A nanobody against Immunity protein 22

The target is Immunity protein 22 from a Chitinophagaceae bacterium, possibly a single domain of it. The binder is a 115-residue nanobody. All structures and binding effects described here are computed; none is measured.

Target sequence: MTQLSAFWLARFDNEQDLINYIEYHHDAAGNATCPFDAALGGHGYDADYLECVYTDPEDLVHETGDFSYAEHFGAALQEKVQAIGGEWNTLLMLTARKGAYNDFLFGAEPAESPAPHLRFVESFVYEVTEQEDGIN

Starting nanobody: QVQLVESGGGLVQAGGSLRLSCAASGFTIFVRPMYWYRQAPGKEREWVAAISTGGSRTEYADSVKGRFTISRDNAKNTVYLQMNSLKPEDTAVYYCYVKRRGGYWGQGTQVTVSA

Computed backbone of the complex, before any changes:
Amino acid sequence: MTQLSAFWLARFDNEQDLINYIEYHHDAAGNATCPFDAALGGHGYDADYLECVYTDPEDLVHETGDFSYAEHFGAALQEKVQAIGGEWNTLLMLTARKGAYNDFLFGAEPAESPAPHLRFVESFVYEVTEQEDGIN
Amino acid sequence: QVQLVESGGGLVQAGGSLRLSCAASGFTIFVRPMYWYRQAPGKEREWVAAISTGGSRTEYADSVKGRFTISRDNAKNTVYLQMNSLKPEDTAVYYCYVKRRGGYWGQGTQVTVSA
């Protein structure tokens, strides 16, 4: 089964600002929205496949192995985050399955925003077995 | 500081029910999958249940399917394990777990099921 994990670096002044960025709210028209979804093009990502790390910038690189399916991408993610550098305190991951959840990520252009400083890192495409399939 | 605190354990007769709670502090649980594990005396710690970040997907060990239910209340930063139809073999210390910096475990809560 073909899967993709897309990663972004970000910087928030506090954890509540991260929560406000990724938490869906109903707008005046009654639609479920959040700033992160809007930054991705308003596709309505499935939050069951969102994972985040919020920590001090000097520690962020040490948490790249903590994401689901990191056996497929963790070392490469760590190298990329180190190479980008900077004072990022957040990693965001969205996972997609081809032809299923969050499928819009298979061909989407990277989203970047100056507030809250959202920087695309990379999308990692990999195969998962039925034995690996599940909440990791 | 990340902390997980389990509660709700106790002594119960076989066939009874208990509800465990795992209160998280120092991080927000709705950005991570959450897990329950247990460890019986003299045995290795074993996985019991998992819940997805948004709570719409749940998974269970075969030994507890149909009897245990994992749930989360993200507003309260808390994960629950509803344990029904308890058996003596469910006797264990129950731990809440999150994978962050290699993993954080709670202190555990004892569940004892008597015949």
């Amino acid at each position: 089964m073909t899967q993709l994990s897309a990663f972004w670096l970000a910087r928030f002044d506090n954890e509540q600002d991260l929560i406000n960025y990724i938490e869906y709210h109903h707008d005046a028209a009654g639609n479920a929205t959040c700033p992160f979804d809007a930054a991705l093009g308003g596709h309505g990502y499935d939050a069951d496949y969102l994972e985040c790390v919020y920590t001090d910038p000097e520690d962020l690189v040490h948490e790249t192995g903590d994401f689901s399916y990191a056996e497929h991408f963790g070392a490469a993610l760590q190298e990329k985050v180190q190479a980008i550098g900077g004072e990022w305190n957040t990693l965001l991951m969205l996972t997609a399955r081809k032809g299923a959840y969050n499928d819009f990520l298979f061909g989407a252009e990277p989203a970047e925003s100056p507030a809250p400083h959202l920087r695309f890192v990379e999308s990692f495409v990999y195969e998962v077995t039925e034995q690996e399939d599940g909440i990791n | 500081q990340v902390q997980l605190v389990e509660s709700g354990g106790g002594l119960v007769q076989a066939g009874g029910s208990l509800r465990l709670s795992c209160a998280a502090s120092g991080f927000t649980i709705f950005v991570r999958p959450m897990y329950w594990y247990r460890q019986a005396p003299g045995k290795e710690r074993e996985w019991v249940a998992a819940i997805s970040t948004g709570g719409s997907r749940t998974e269970y060990a075969d030994s507890v399917k149909g009897r245990f239910t994992i749930s989360r209340d993200n507003a309260k930063n808390t994960v629950y394990l509803q344990m029904n139809s308890l058996k003596p073999e469910d006797t264990a210390v129950y731990y809440c777990y999150v994978k962050r910096r290699g993993g954080y475990w709670g202190q555990g809560t004892q569940v004892t099921v008597s015949a």

Both chains are numbered sequentially, with no antibody numbering scheme. The target's site spans the strand from L50 to Y54, helical residues including E15, I19, E63 and D66, and loops around D48 and I135. Each trial alters the parent, meaning the best design so far, and changes always refer to binder residues.

Trial 1. Does Y35W/A50K make the binder less effective at binding the target?

Prediction: Yes, far less effective. In the parent, Y35 of CDR1 lies against the target's I135 and N136, and A50 of CDR2 also touches I135. The variant cannot be placed reliably on the target. Two larger side chains may crowd this spot, though their separate effects are unknown.

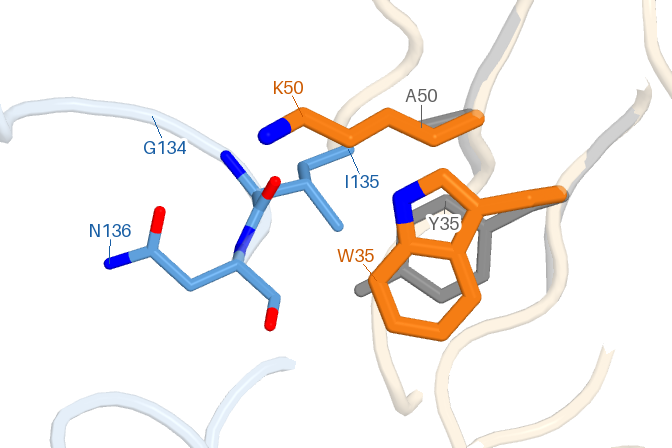
Y35W/A50K overlaid on the parent's pose near target G134, I135 and N136, with old side chains gray, new ones orange and target residues blue. Only one of the repeated predictions is pictured each time, with dashes for its possible hydrogen bonds; the text goes by what most predictions agree on, which may be fewer bonds.

Trial 2. Hypothetically, would R101K make binding worse or better?

Prediction: Better. In CDR3, R101 forms salt bridges with the target's D59 and E63 and a hydrogen bond with T55. Lysine gives these up, keeps the backbone hydrogen bond to D66 and adds one to E63. Elsewhere, binder R57 gains a salt bridge to target D48. A positive charge still suits this acidic patch, but the contacts do not clearly explain the gain. R101K is carried forward.

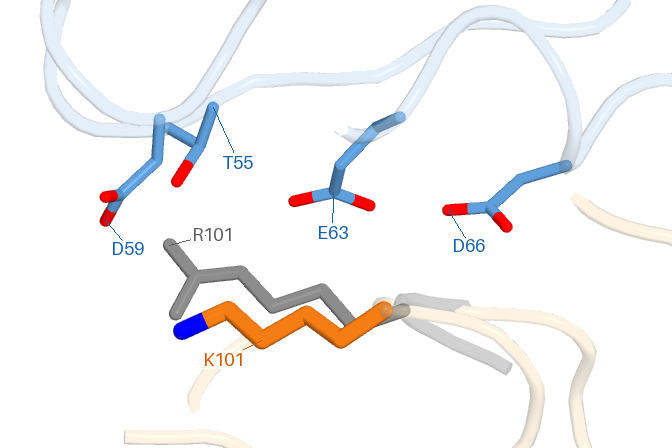
R101K with target T55, D59, E63 and D66.

Trial 3. If T53L/E59V were built, would it bind better than the parent?

Prediction: Probably not; it would fall far short. In the parent's CDR2, T53 hydrogen-bonds to the backbone of target L50, and E59 to that of target I135. Leucine and valine side chains can form neither bond, which may be why no dependable pose emerges.

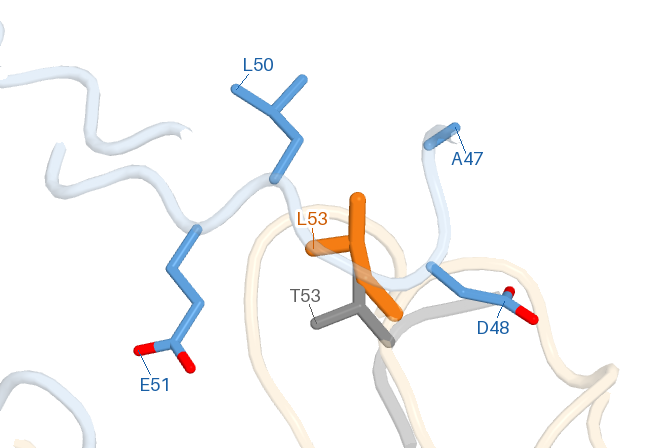
T53L with target A47, D48, L50 and E51.

Trial 4. What happens to binding when F27N/G102H is introduced?

Prediction: Binding drops sharply. F27 in CDR1 only grazes target E15, while G102 in CDR3 bonds through its backbone to target D66. N27 finds a hydrogen bond to target D56, but H102 hardly reaches D66. The binder shifts, and its F30 and E59 lose contacts with target I22 and I135, respectively. New bonds apparently do not compensate for the displacement.

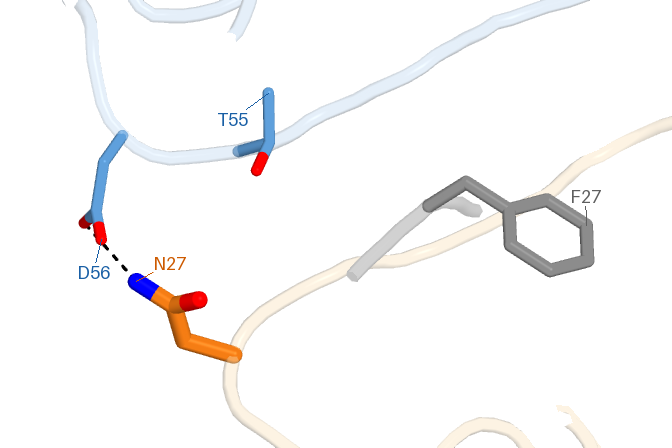
F27N near target T55 and D56, with the parent overlaid on the new pose.

Trial 5. Does R32Q/R57S weaken the binder's hold on the target?

Prediction: Yes, greatly. R32 in CDR1 pairs with the target's E51 and bonds to its D66 backbone. R57 in CDR2 pairs with target D48 and rests on Y49. The variant has no convincing pose. Removing positive charges from an acidic site is a plausible cause, but this trial cannot say which arginine matters more.

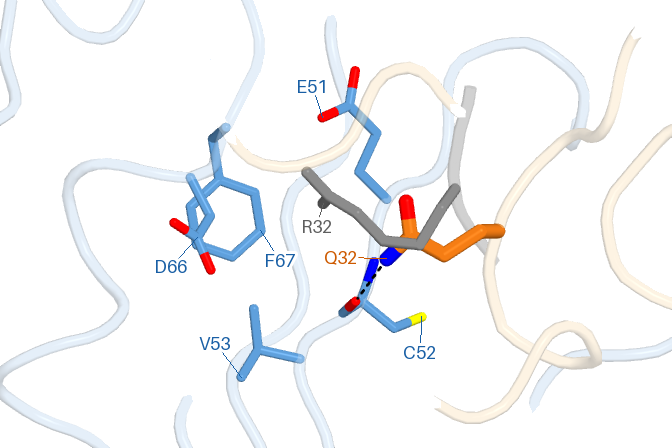
R32Q with target E51, C52, V53, D66 and F67.

Trial 6. Would R32W alone leave binding worse or better?

Prediction: Much worse. Tryptophan cannot reproduce the salt bridge to target E51, and its rigid ring is unlikely to follow arginine's path to the D66 backbone. The model finds no reliable complex. This single change shows that R32 matters in its own right, probably for both charge and reach.

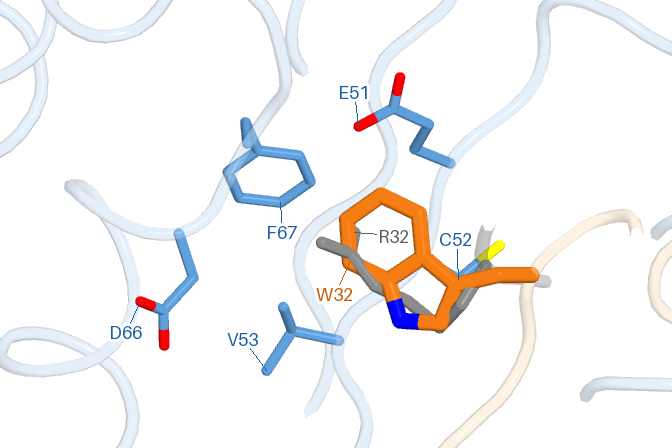
R32W with target E51, C52, V53, D66 and F67.

Trial 7. Assuming F30Y/S56G were built, would it beat the parent at binding?

Prediction: Most likely, yes. In CDR1, F30 lies against the target's I22 and E23, and tyrosine covers I19 as well. In CDR2, S56 hydrogen-bonds to target D48, and glycine does so through its backbone. Binder K101 also picks up a salt bridge with target E63 and a hydrogen bond with T55, although R57 loses its salt bridge. Fuller helix contact and a more flexible loop could each help. Both changes are carried forward.

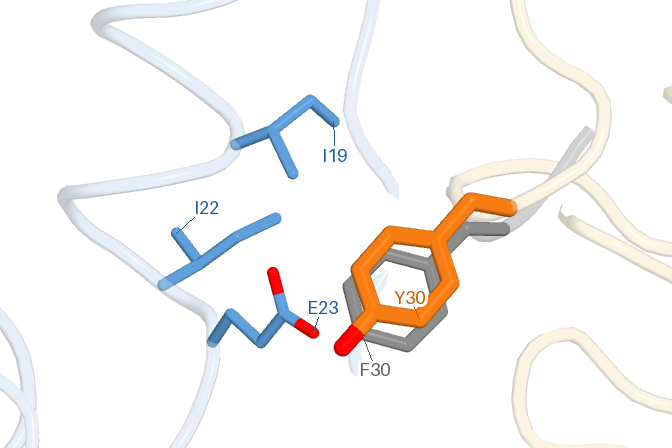
F30Y with target I19, I22 and E23.

Trial 8. With V31I/Y35L introduced, what happens to binding?

Prediction: Binding decreases greatly. In CDR1, I31 preserves valine's backbone pairing with target C52 and additionally touches L18. L35, however, scarcely meets target I135 and N136, where tyrosine sat snugly, and binder G54 loses its bond to target D48. Leucine's shorter reach is a likely cause, but V31I is not tested separately.

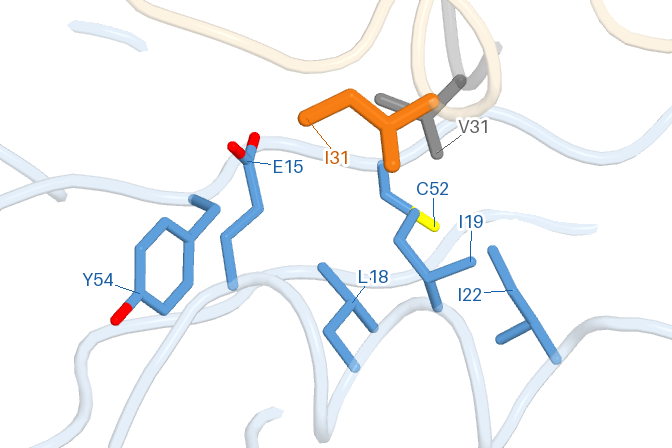
V31I with target E15, L18, I19, I22, C52 and Y54.

Trial 9. Does G54I/E59Q render the binder less effective?

Prediction: No; it is about equally effective. In CDR2, I54 retains glycine's backbone bond to target D48 and adds contact with A47 and D48. Q59, like glutamate, lies against target G134 and I135 and bonds to the I135 backbone, suggesting that this role needs no charge. Small gains and losses elsewhere may cancel. The parent stays.

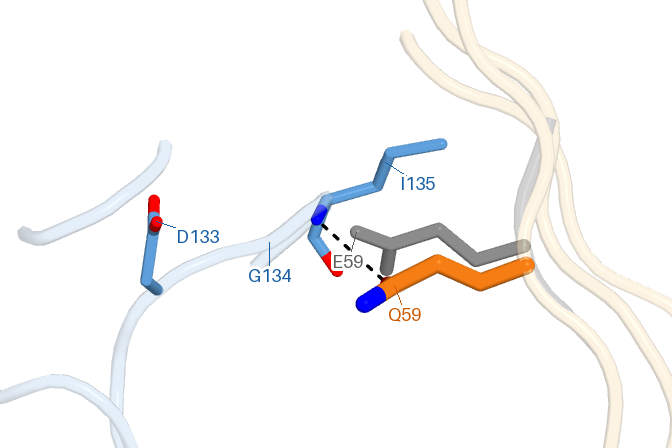
E59Q with target D133, G134 and I135.

Trial 10. Hypothetically, would G55D/E59D make this a worse binder or a better one?

Prediction: Far worse. The parent's G55 offers a backbone hydrogen bond to target D48, so aspartate here would bring like charges together. At position 59, aspartate may be too short to reach the target's I135 backbone as glutamate and glutamine do. Both explanations are inferences, since the variant has no trustworthy pose.

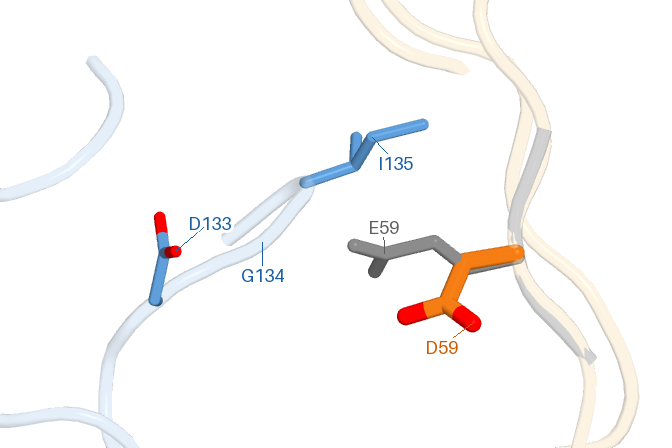
E59D overlaid on the parent's pose near target D133, G134 and I135.

Trial 11. If P33A/K99R were made, would it outperform the parent?

Prediction: Probably not; it would bind much less well. P33 in CDR1 rests on target E51, while K99 in CDR3 lies against target D66 and bonds to the G65 backbone. No well-defined complex is found. Losing proline might loosen the loop that carries R32, or arginine's broader tip might fit poorly despite keeping the charge.

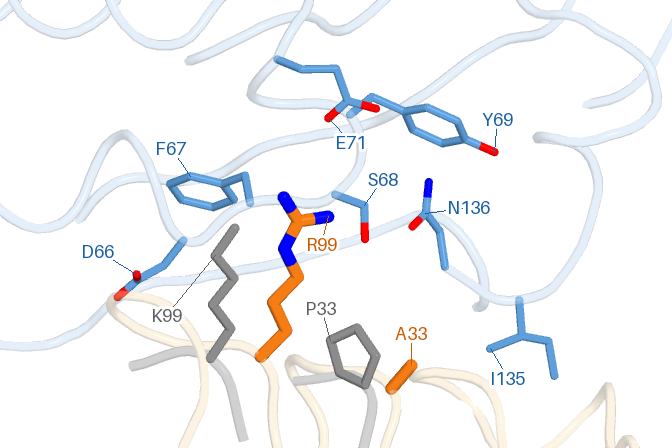
P33A/K99R with target D66, F67, S68, Y69, E71, I135 and N136.

Trial 12. What does introducing Y30F/T53S do to binding?

Prediction: Binding falls steeply. F30 touches only I22 of the target's helix, losing tyrosine's contacts with I19 and E23. S53 keeps threonine's hydrogen bond to the target's L50 backbone but, lacking the methyl group, no longer nestles against that residue. Binder K101 also loses its salt bridge to target E63. Small losses of fit seem to add up.

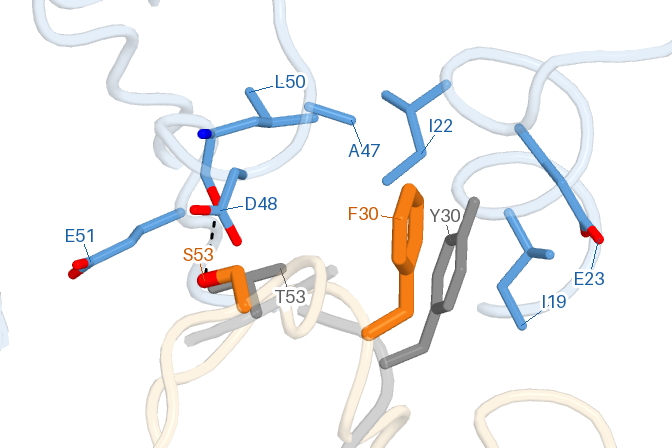
Y30F/T53S with target I19, I22, E23, A47, D48, L50 and E51.

Trial 13. Does A50R/G56H make the binder less effective against the target?

Prediction: Yes, by a wide margin. These small CDR2 residues sit close to the target, A50 against I135 and G56 bonded to D48. With both enlarged, the binder finds no credible pose. Crowding at position 50 would also fit the A50K result, though neither trial isolates that position.

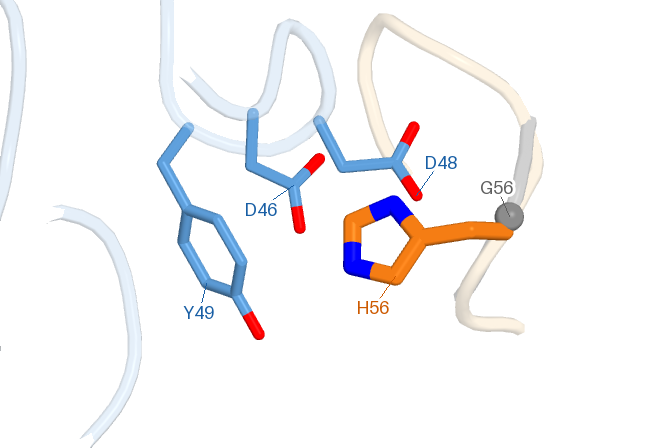
G56H overlaid on the parent's pose near target D46, D48 and Y49.

Trial 14. Would Y35Q make binding worse or better?

Prediction: Worse. Y35 lies against both I135 and N136 of the target. Glutamine touches N136 and bonds to its backbone, but leaves I135. Farther off, binder K101 loses its bonds to target T55 and E63. A flexible polar side chain seems an incomplete substitute for the tyrosine ring.

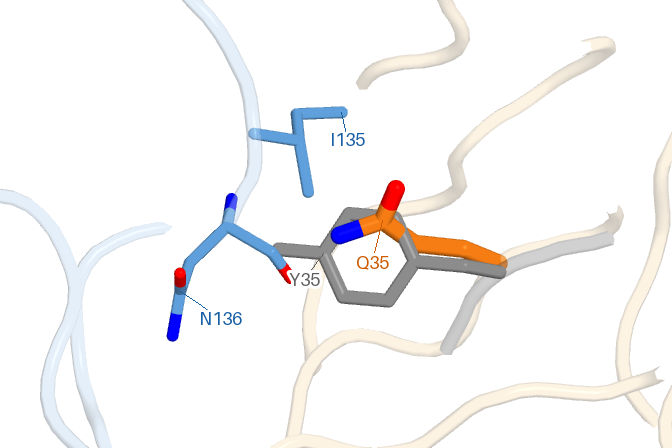
Y35Q with target I135 and N136.

Trial 15. Assuming T28S/Y30R were built, would it bind better than the parent?

Prediction: Most likely, yes. In CDR1, S28 keeps the backbone bond to target E15 but sheds threonine's contacts with E15 and I19. R30 gives up tyrosine's contact with target I22, stays against I19 and forms a salt bridge with E23. Binder R57 also regains its salt bridge to target D48. Arginine's long stem and charged tip plausibly suit this partly hydrophobic, partly acidic helix, though the changes share the credit. Both are carried forward.

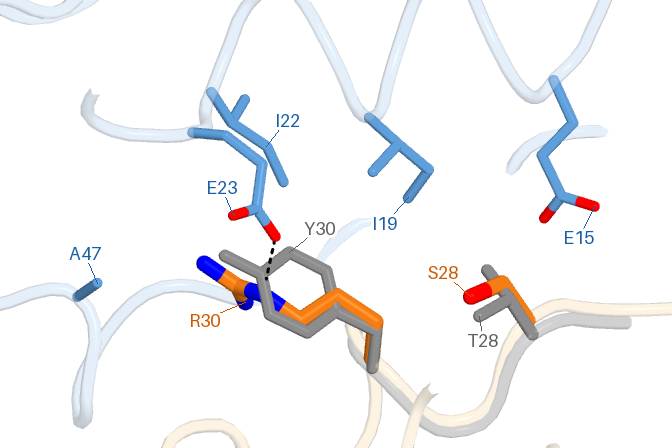
T28S/Y30R with target E15, I19, I22, E23 and A47.

Trial 16. What happens to binding once R32S/Y35E is introduced?

Prediction: Binding decreases sharply. R32 pairs with target E51 and bonds to the C52 and D66 backbones, whereas serine makes no lasting contact. E35 trades tyrosine's bond to the target's I135 backbone for one to N136, and binder R57 loses its salt bridge to target D48. The result agrees with the single changes at positions 32 and 35.

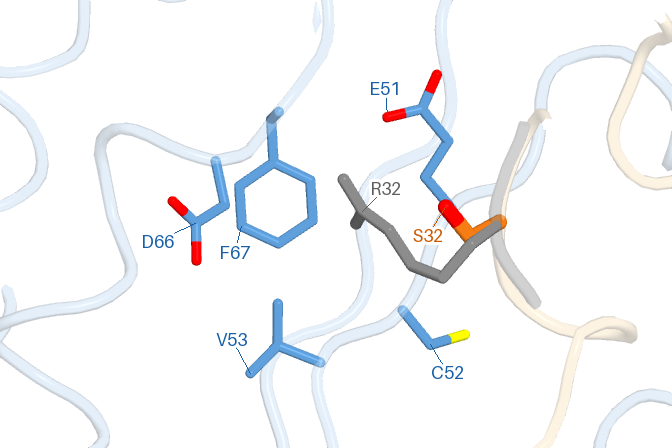
R32S with target E51, C52, V53, D66 and F67.

The best design overall comes from trial 15. It carries T28S/F30R/S56G/R101K relative to the start and is predicted to bind far better, with a confidently modelled interface.

Final nanobody: QVQLVESGGGLVQAGGSLRLSCAASGFSIRVRPMYWYRQAPGKEREWVAAISTGGGRTEYADSVKGRFTISRDNAKNTVYLQMNSLKPEDTAVYYCYVKRKGGYWGQGTQVTVSA

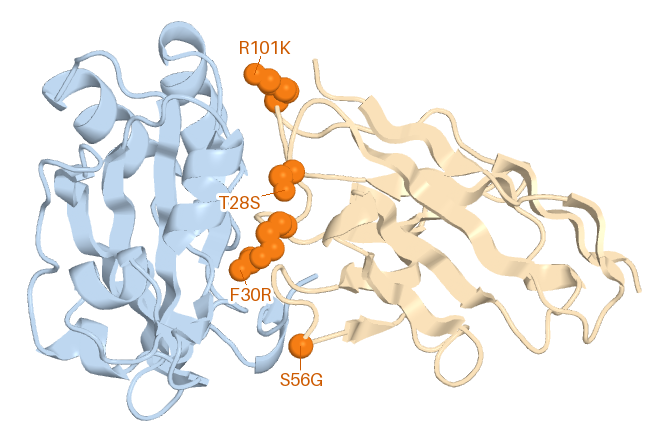
The final complex, with the target pale blue, the binder pale orange and side chains that differ from the start as orange spheres.

For this target, the predictions favor positive side chains placed opposite particular acids: binder R32 at target E51, R30 at E23, R57 at D48, R100 at E63, and K101 at D59 and E63. The evidence is most direct for arginine at position 32 and for lysine over arginine at 101.

They also favor a close backbone fit. Binder V31 pairs with target C52, positions 54 to 56 bond to D48, and G102 bonds to D66. Glycine suits 55, 56 and 102, while 54 appears to have room for isoleucine. Threonine at 53 offers both a hydrogen bond and nonpolar contact to target L50. Around target I135, the preferred arrangement is tyrosine at 35, a small residue at 50, and glutamate or glutamine at 59.

The changes to avoid are replacing R32 or Y35 and, less certainly because they come only in pairs, enlarging positions 50, 56 or 102, putting an acid beside target D48, shortening position 59, or disturbing P33, T53 and K99.